# Substitutions in a minibinder against a Bacteroides BT4734-like protein

The target was a BT4734-like N-terminal domain-containing protein from Bacteroides, possibly represented here by a single domain.

Target sequence: MKRFSFFLAPVSNVVPHKTVGIEQIYNVIRGDYYRAATEELRRLIQEERVTQRDVQRFKSRNFDYATFSGEFSRRREDALLAHSGLLCLDFDHISQWQGGGHLQGVYGLRYALAHDASVDTALLFRSPGGDGLKWVVPIDLGQGTHADWFEVLSYYVSRNYGVETDPSGRDIARACYLPWDPDVLMY

The starting minibinder had 68 residues: MKLSEIEVTDDNKEEYYKALSEFMDENVPKDEADSHRKKIAKTKGNKKKYKKALKKYALLAEFTFGKR

The two are predicted to dock like this:
Amino acid sequence: MKRFSFFLAPVSNVVPHKTVGIEQIYNVIRGDYYRAATEELRRLIQEERVTQRDVQRFKSRNFDYATFSGEFSRRREDALLAHSGLLCLDFDHISQWQGGGHLQGVYGLRYALAHDASVDTALLFRSPGGDGLKWVVPIDLGQGTHADWFEVLSYYVSRNYGVETDPSGRDIARACYLPWDPDVLMY
Amino acid sequence: MKLSEIEVTDDNKEEYYKALSEFMDENVPKDEADSHRKKIAKTKGNKKKYKKALKKYALLAEFTFGKR
């Protein structure tokens, strides 16, 4: 099974708490564990009383995170113990996305990604702020490195969906915050 | 058999590039294919980098434009 590191908040805590799999992460995202922090962040954003810097500070302090790419001795690129065979693509600011026809926004893109013919979904969920998606996909490391696959998949989604990935996803040690999302998809 | 499933070697790299370039001419928009070829060409001074670039762009082109 695909295994990777889980870390407790804050993001400055770079020593892993557990090694976990997709099902464990699915269950905590779907459940109520992160609900209070997620709702507070979204309420703050909705009230327009916070800066983008305030949002990042809130996230870094209040959300546990995973390195879906693999198991680490600490969250650092040169400390990878074993790659999971997973890659996480991050999409930001997708309320403005128009995919053609009636597909638009976060829900439209989520539907499109979940139904992609070429890329299998392991996990798909909304970002903590709500206007983004995190798409965890399996990759064949026999065909290319993590960085190669990031470039390939970023090119692919740009062409097929007109959406750009967050370039930080190239970093194999990218911290991915874990929010509340009762609509999280696991395959 | 897809190019991205074939190992690039010192013996096959010339034929590999030719096949990749032909695939891109048939399947990839001209301006993008030209851009990819330019990026591959920049690596030609280093045998290891060149072989890696050939494999990467074969994967990129076939994954995006090829049939599964």
């Amino acid at each position: 099974m695909k295994r990777f590191s889980f870390f407790l908040a804050p993001v400055s805590n770079v020593v892993p708490h557990k090694t976990v799999g997709i099902e464990q992460i699915y269950n905590v995202i779907r459940g109520d564990y992160y609900r209070a922090a997620t709702e507070e962040l979204r309420r703050l954003i909705q009230e327009e009383r916070v800066t983008q810097r305030d949002v990042q500070r809130f996230k870094s302090r209040n959300f546990d995170y995973a390195t879906f790419s693999g198991e680490f001795s600490r969250r650092r690129e040169d400390a990878l113990l074993a790659h999971s065979g997973l890659l996480c693509l991050d999409f930001d600011h997708i309320s403005q996305w128009q995919g053609g026809g009636h597909l638009q926004g976060v829900y439209g893109l989520r539907y499109a990604l979940a139904h992609d013919a070429s890329v299998d979904t392991a996990l798909l969920f909304r970002s903590p702020g709500g206007d983004g998606l995190k798409w965890v996909v399996p990759i064949d490391l026999g065909q290319g490195t993590h960085a190669d696959w990031f470039e390939v998949l970023s090119y692919y989604v740009s062409r097929n969906y007109g959406v750009e990935t967050d370039p930080s996803g190239r970093d194999i040690a990218r911290a991915c915050y874990l929010p509340w999302d009762p609509d999280v998809l696991m395959y | 058999m897809k190019l991205s499933e074939i190992e690039v070697t010192d013996d096959n790299k010339e034929e590999y590039y030719k096949a990749l370039s032909e695939f891109m001419d048939e399947n990839v928009p001209k301006d993008e294919a030209d851009s990819h070829r330019k990026k591959i060409a920049k690596t030609k001074g280093n045998k290891k980098k060149y072989k890696k670039a050939l494999k990467k762009y074969a994967l990129l082109a076939e994954f995006t434009f090829g049939k599964r």

The target's site combined a helical surface (Asp148, Trp149, Glu151, Val152, Leu153, Tyr155, Tyr156 and Arg159) with the loop residues Ser118, Val119, Gln143 and Gly144. The binder faced it mainly with helices 2 and 3. All structures and binding outcomes were computed, and none was checked by experiment.

Each variant was built on and compared with the template, meaning the best design so far. Residues numbered up to 68 below are the binder's, and higher numbers are the target's.

## 1. K56W

Against the target, K56W made for a far worse predicted binder. Lys56, on helix 3, had rested against the target's Asp148 and Glu151, forming a salt bridge with the latter. With tryptophan, the binder could not be placed reliably, perhaps because the ring was too bulky for this spot.

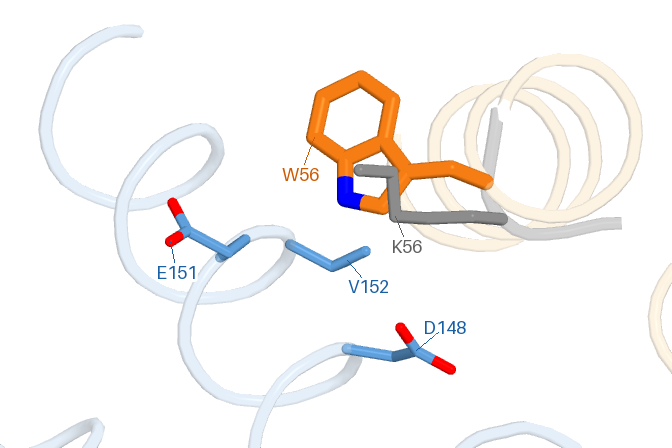
K56W near Asp148, Glu151 and Val152, with the old side chain in gray, the new one in orange and target residues in blue. The close-ups each come from a single predicted structure, whose polar contacts are dashed; the description keeps to bonds found in a majority of the models.

## 2. E32A+L60K

The E32A+L60K variant showed reduced predicted binding. Glu32, on helix 2, had hydrogen-bonded to the target's Tyr155 and paired with Arg159, both of which alanine hardly reached. On helix 3, Lys60 kept leucine's contact with Tyr155, met Val152 and formed a salt bridge with Glu151. Elsewhere, hydrogen bonds to Gly142 and Gln143 appeared, while His36 lost its bond to Tyr155. The gains apparently did not cover the losses, though neither substitution could be blamed alone.

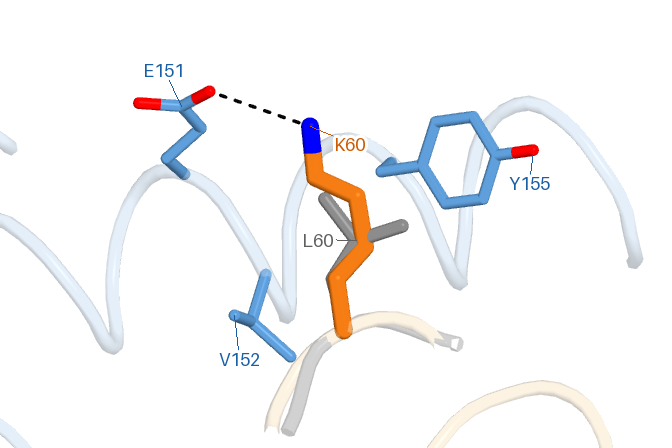
L60K beside the target's Glu151, Val152 and Tyr155.

## 3. T64E

T64E seemed to hurt modelled binding severely. Thr64, on helix 3, had lain against the target's Tyr155 and Tyr156. Glutamate kept both contacts and added a salt bridge to Arg159 and a hydrogen bond to Asn160, so the contacts did not explain the result. One possible cost was stripping water from a charged group beside the aromatic rings.

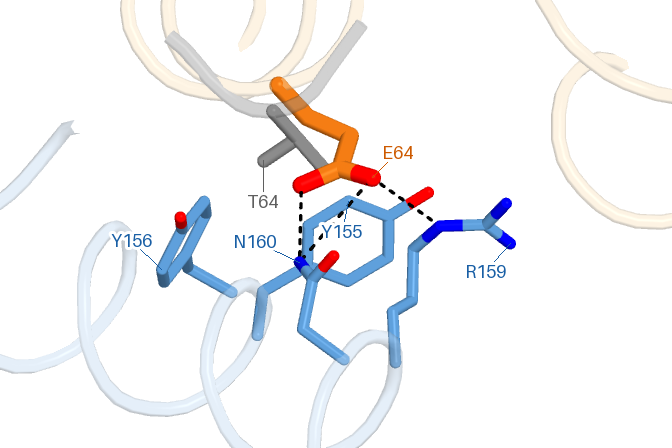
T64E with the target's Tyr155, Tyr156, Arg159 and Asn160.

## 4. K56L

K56L appeared to help binding in the prediction. Leucine gave up the salt bridge to the target's Glu151 but stayed against Asp148. Exposed salt bridges often contribute little, and a helix-favoring side chain smaller than tryptophan may have fitted this position better. The variant became the template.

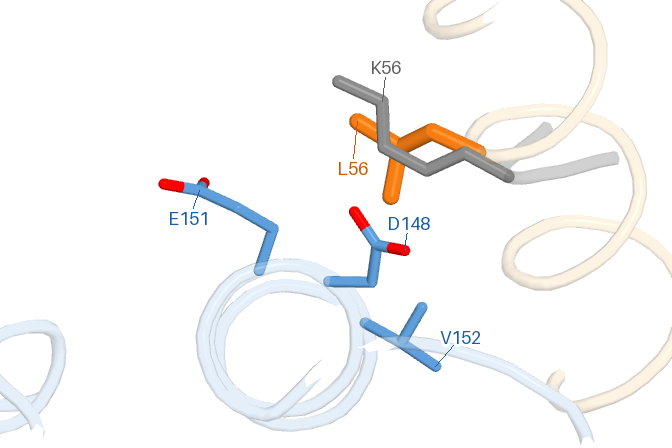
K56L near the target's Asp148, Glu151 and Val152.

## 5. E5D+F65L

With E5D+F65L, the binder's predicted affinity fell sharply. Glu5, in a loop, had only grazed the target's Gln143, whereas Phe65 on helix 3 had leaned on Tyr155 and Arg159. No dependable complex emerged. Aromatic rings pair well with tyrosine and arginine, making the loss of Phe65 the likelier cause, although it was not tested alone.

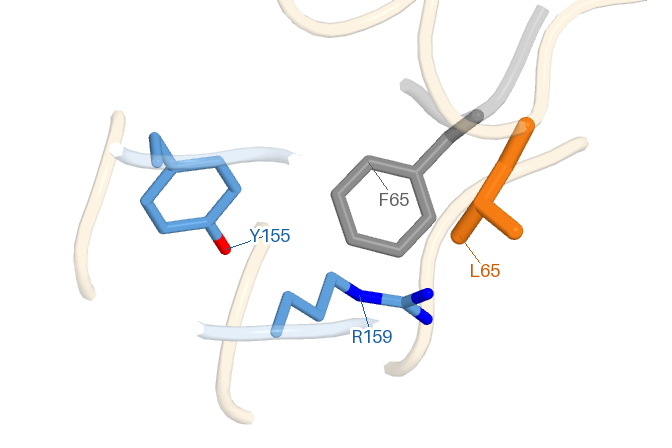
F65L beside the target's Tyr155 and Arg159.

## 6. V28L+H36Q

According to the prediction, the V28L+H36Q variant bound worse than the template. Loop position 28 lost its faint contact with the target's Tyr155, and on helix 2, glutamine only brushed the tyrosine that His36 had pressed against. Thinner packing around Tyr155 plausibly accounted for the decline.

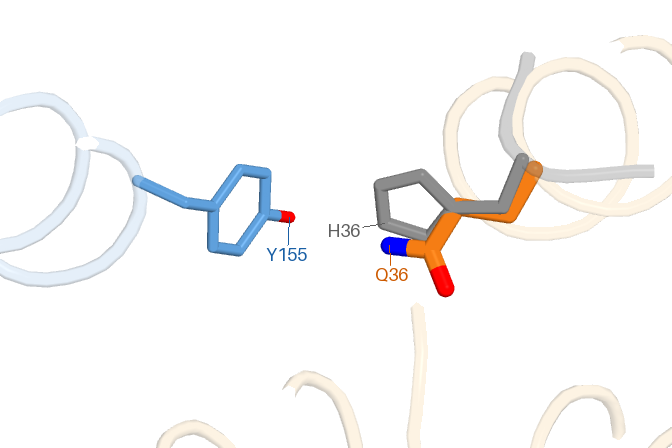
H36Q next to the target's Tyr155.

## 7. E32L+R68D

E32L+R68D made for a much poorer binder in the model, with no trustworthy placement on the target. Leucine could not reproduce the polar bonds from Glu32 to Tyr155 and Arg159. The binder's terminal Arg68 had merely skimmed Ala117 and Ser118, so suspicion fell mainly on position 32.

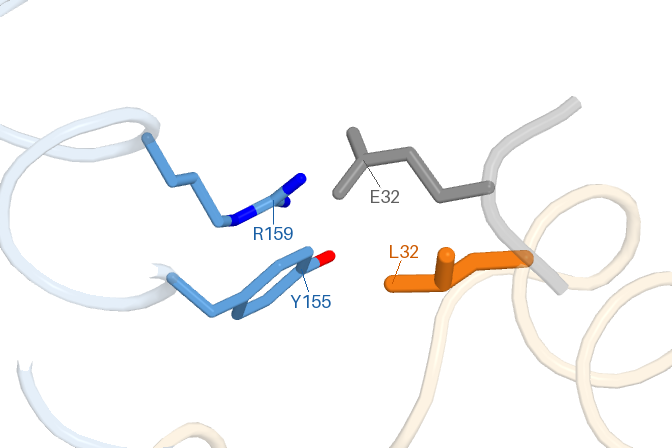
E32L with the target's Tyr155 and Arg159.

## 8. E32K+R68S

The E32K+R68S variant showed greatly reduced computed binding, and its position on the target was uncertain. Lysine put a positive charge where Glu32 had paired with the target's Arg159, possibly turning attraction into repulsion. Replacing the lightly engaged Arg68 may also have contributed.

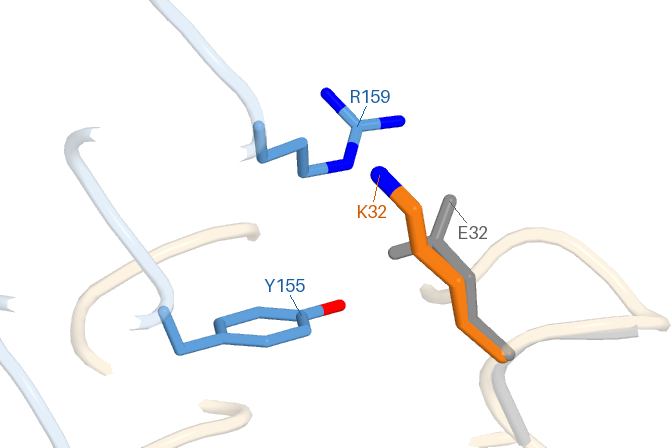
E32K near the target's Tyr155 and Arg159, with the variant laid onto the template's pose.

## 9. T64Y

T64Y seemed to damage predicted binding badly. Tyrosine kept threonine's contacts with the target's Tyr155 and Tyr156, reached Arg159 and hydrogen-bonded to Asn160. However, the binder's His36 came away from Tyr155, and Phe65 from both Tyr155 and Arg159. Ser4 gained a bond to Gln143, but Glu5 approached the similarly charged Asp140. The large ring may have made its contacts at its neighbors' expense.

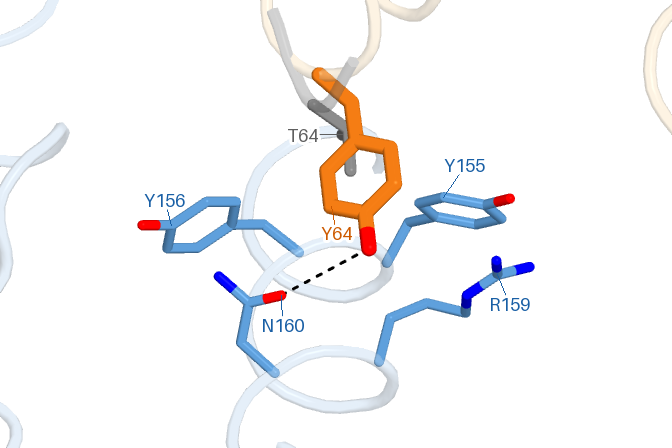
T64Y among the target's Tyr155, Tyr156, Arg159 and Asn160.

## 10. K13M+H36F

K13M+H36F looked helpful for modelled binding. Position 13, on helix 1, had no lasting target contact before or after. Phe36 lay against Tyr155 as histidine had, and the binder's Ser4 gained a hydrogen bond to Gln143. A less polar ring may have suited the tyrosine better, but the two effects were not separated. Both substitutions entered the template.

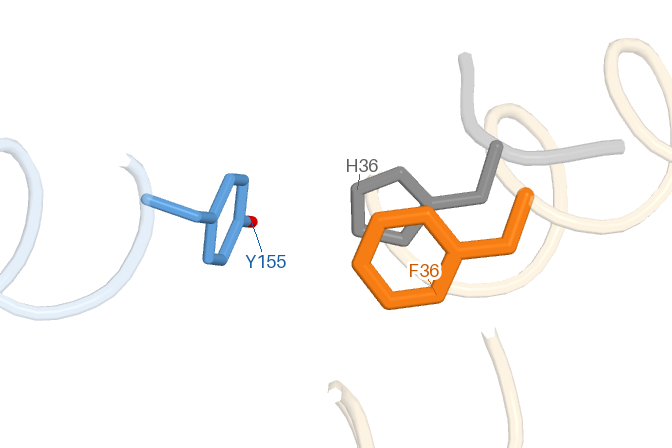
H36F beside the target's Tyr155.

## 11. K55R+R68K

With K55R+R68K, predicted affinity stayed about where it was. On helix 3, Arg55 hydrogen-bonded to the backbone of the target's Gly142 and rested on Gln143, residues that lysine had scarcely reached. Meanwhile, Lys68 lost the packing and backbone hydrogen bond that Arg68 made with Ser118 in this template. Gain and loss may have cancelled, and the template was kept.

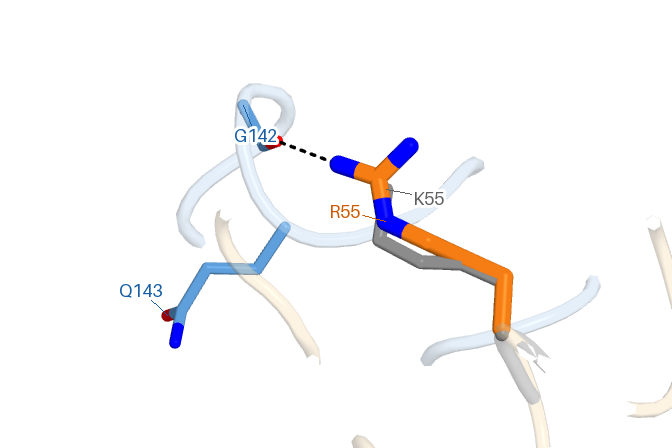
K55R with the target's Gly142 and Gln143.

## 12. F63L

The F63L variant was predicted to bind worse than the template. Phe63, on helix 3, had nestled among the target's Ser118, Val119, Trp149, Val152, Leu153 and Tyr156. Leucine retained only Val119 and Tyr156. Although the binder's Thr64 now reached Arg159, the smaller side chain probably left this largely hydrophobic pocket underfilled.

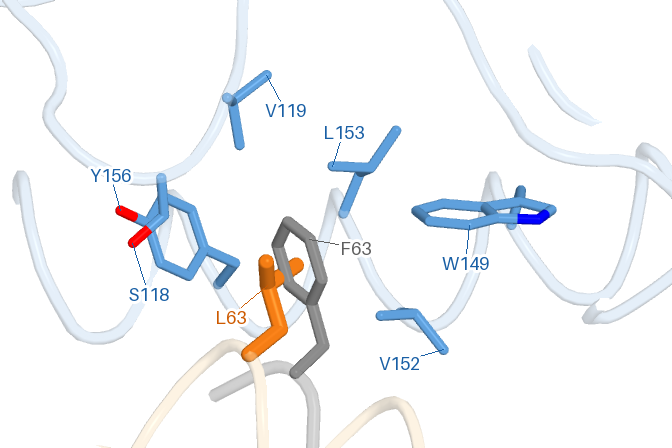
F63L among the target's Ser118, Val119, Trp149, Val152, Leu153 and Tyr156.

## 13. V8L+T64V

Against the target, V8L+T64V made for a better predicted binder. Loop position 8 made no stable target contact either way, Val64 kept threonine's contacts with Tyr155 and Tyr156, and Ser4 lost its bond to Gln143. Valine resembles threonine with a methyl replacing the hydroxyl, so it may have suited the rings without glutamate's charge or tyrosine's bulk. An indirect effect of Leu8 remained possible, and both substitutions were carried forward.

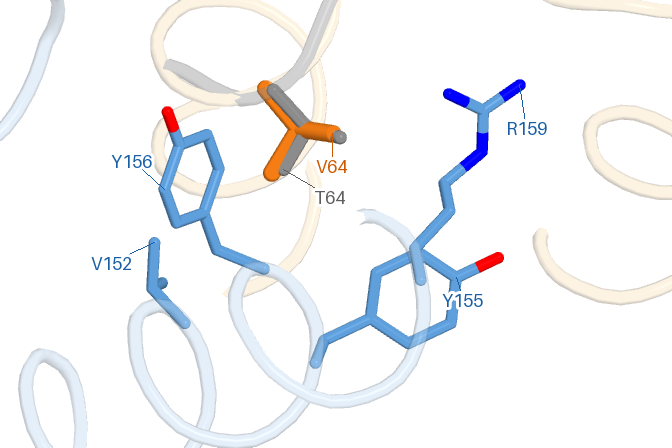
T64V near the target's Val152, Tyr155, Tyr156 and Arg159.

## 14. P29W+F63W

The P29W+F63W variant showed far weaker predicted binding and yielded no credible bound arrangement. Pro29 had made only glancing contact with the target's Arg159, while Phe63 had occupied the pocket. Tryptophan may have overfilled that pocket, or losing proline may have loosened the binder's loop.

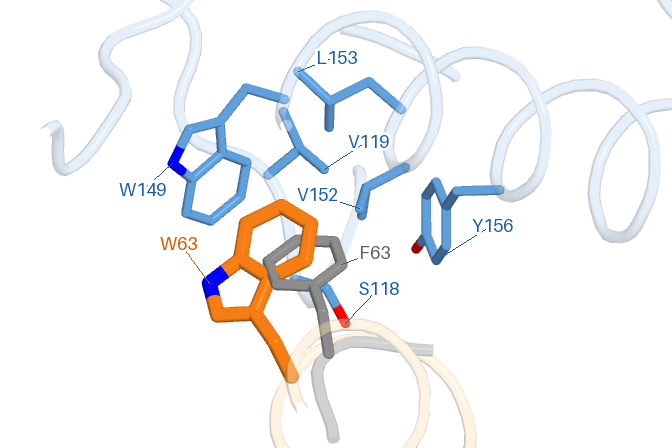
F63W with the target's Ser118, Val119, Trp149, Val152, Leu153 and Tyr156.

## 15. F63I

F63I seemed to hurt computed binding. Of phenylalanine's partners on the target, isoleucine kept only Trp149 and Val152. It reached a different part of the pocket than leucine had, suggesting that neither branched side chain could span it as the flat ring did.

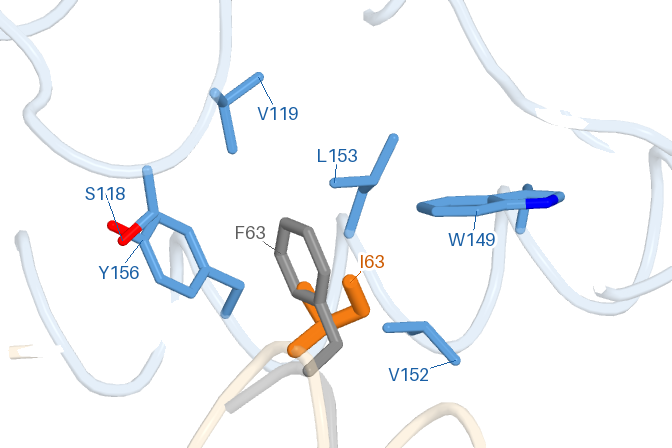
F63I amid the target's Ser118, Val119, Trp149, Val152, Leu153 and Tyr156.

## 16. E32Y

E32Y appeared very harmful to predicted binding. Tyrosine lost glutamate's hydrogen bond to the target's Tyr155 and salt bridge to Arg159, hardly meeting either residue. The binder's Ser4 and Glu5 gained contacts with Gln143, though Glu5 also neared the negative Asp140. Made alone, this substitution gave the clearest evidence that the carboxylate at position 32 mattered.

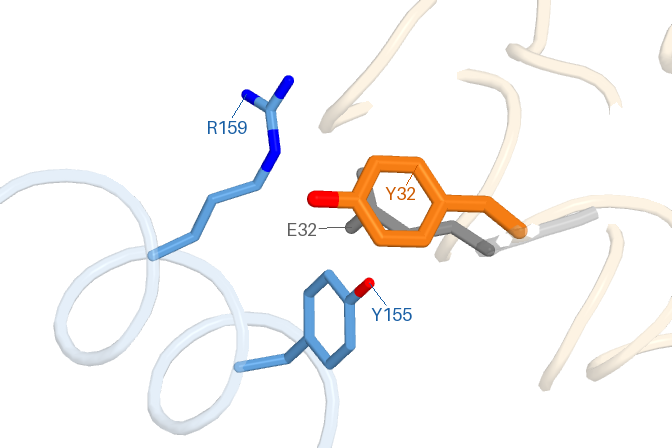
E32Y beside the target's Tyr155 and Arg159.

## 17. L60F+F63A

With L60F+F63A, expected affinity dropped steeply, and the binder found no convincing placement. Leu60 had sat against the target's Val152 and Tyr155, about a helical turn from Phe63. Alanine presumably emptied the pocket, and a ring at position 60 either failed to compensate or added crowding.

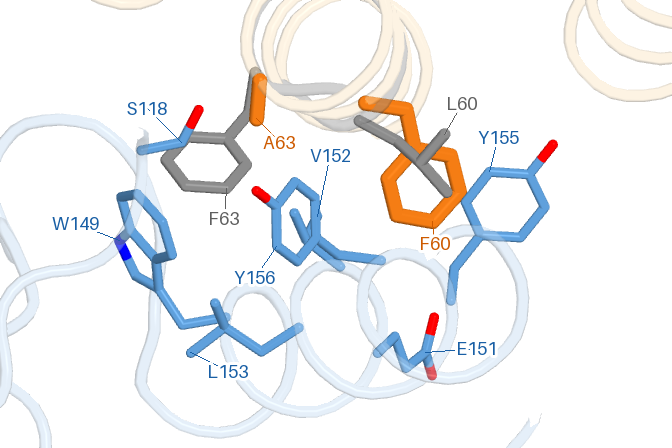
L60F+F63A with the target's Ser118, Trp149, Glu151, Val152, Leu153, Tyr155 and Tyr156.

## The final design and what the target favored

The best design carried V8L+K13M+H36F+K56L+T64V. It was predicted to bind far better than the starting design, with a confidently modelled interface.

Final sequence: MKLSEIELTDDNMEEYYKALSEFMDENVPKDEADSFRKKIAKTKGNKKKYKKALKLYALLAEFVFGKR

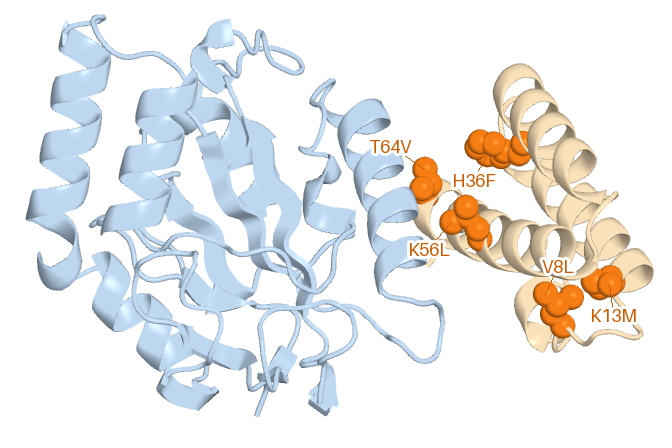
The final complex, with the target in pale blue, the binder in pale orange and side chains that differ from the start as orange spheres.

The predictions favored two anchors on the binder: phenylalanine at position 63, spanning the hydrophobic pocket, and glutamate at 32, bonded to the target's Tyr155 and Arg159. Around them lay moderately sized nonpolar residues, with Leu56 against Asp148, Leu60 against Val152 and Tyr155, and Val64 against Tyr155 and Tyr156. Leu59 contacted Gln143, Trp149 and Val152 but was never varied. Phe36 and Phe65 added aromatic packing on Tyr155, although support for the final residues at 36, 60, 64 and 65 came from paired substitutions.

The predictions argued against replacing Glu32, shrinking or probably enlarging Phe63, placing large rings at 56 or 64, and putting a negative charge at 64. Extra polar bonds did not reliably help, and the favored designs kept both anchors while fitting nonpolar side chains closely around them.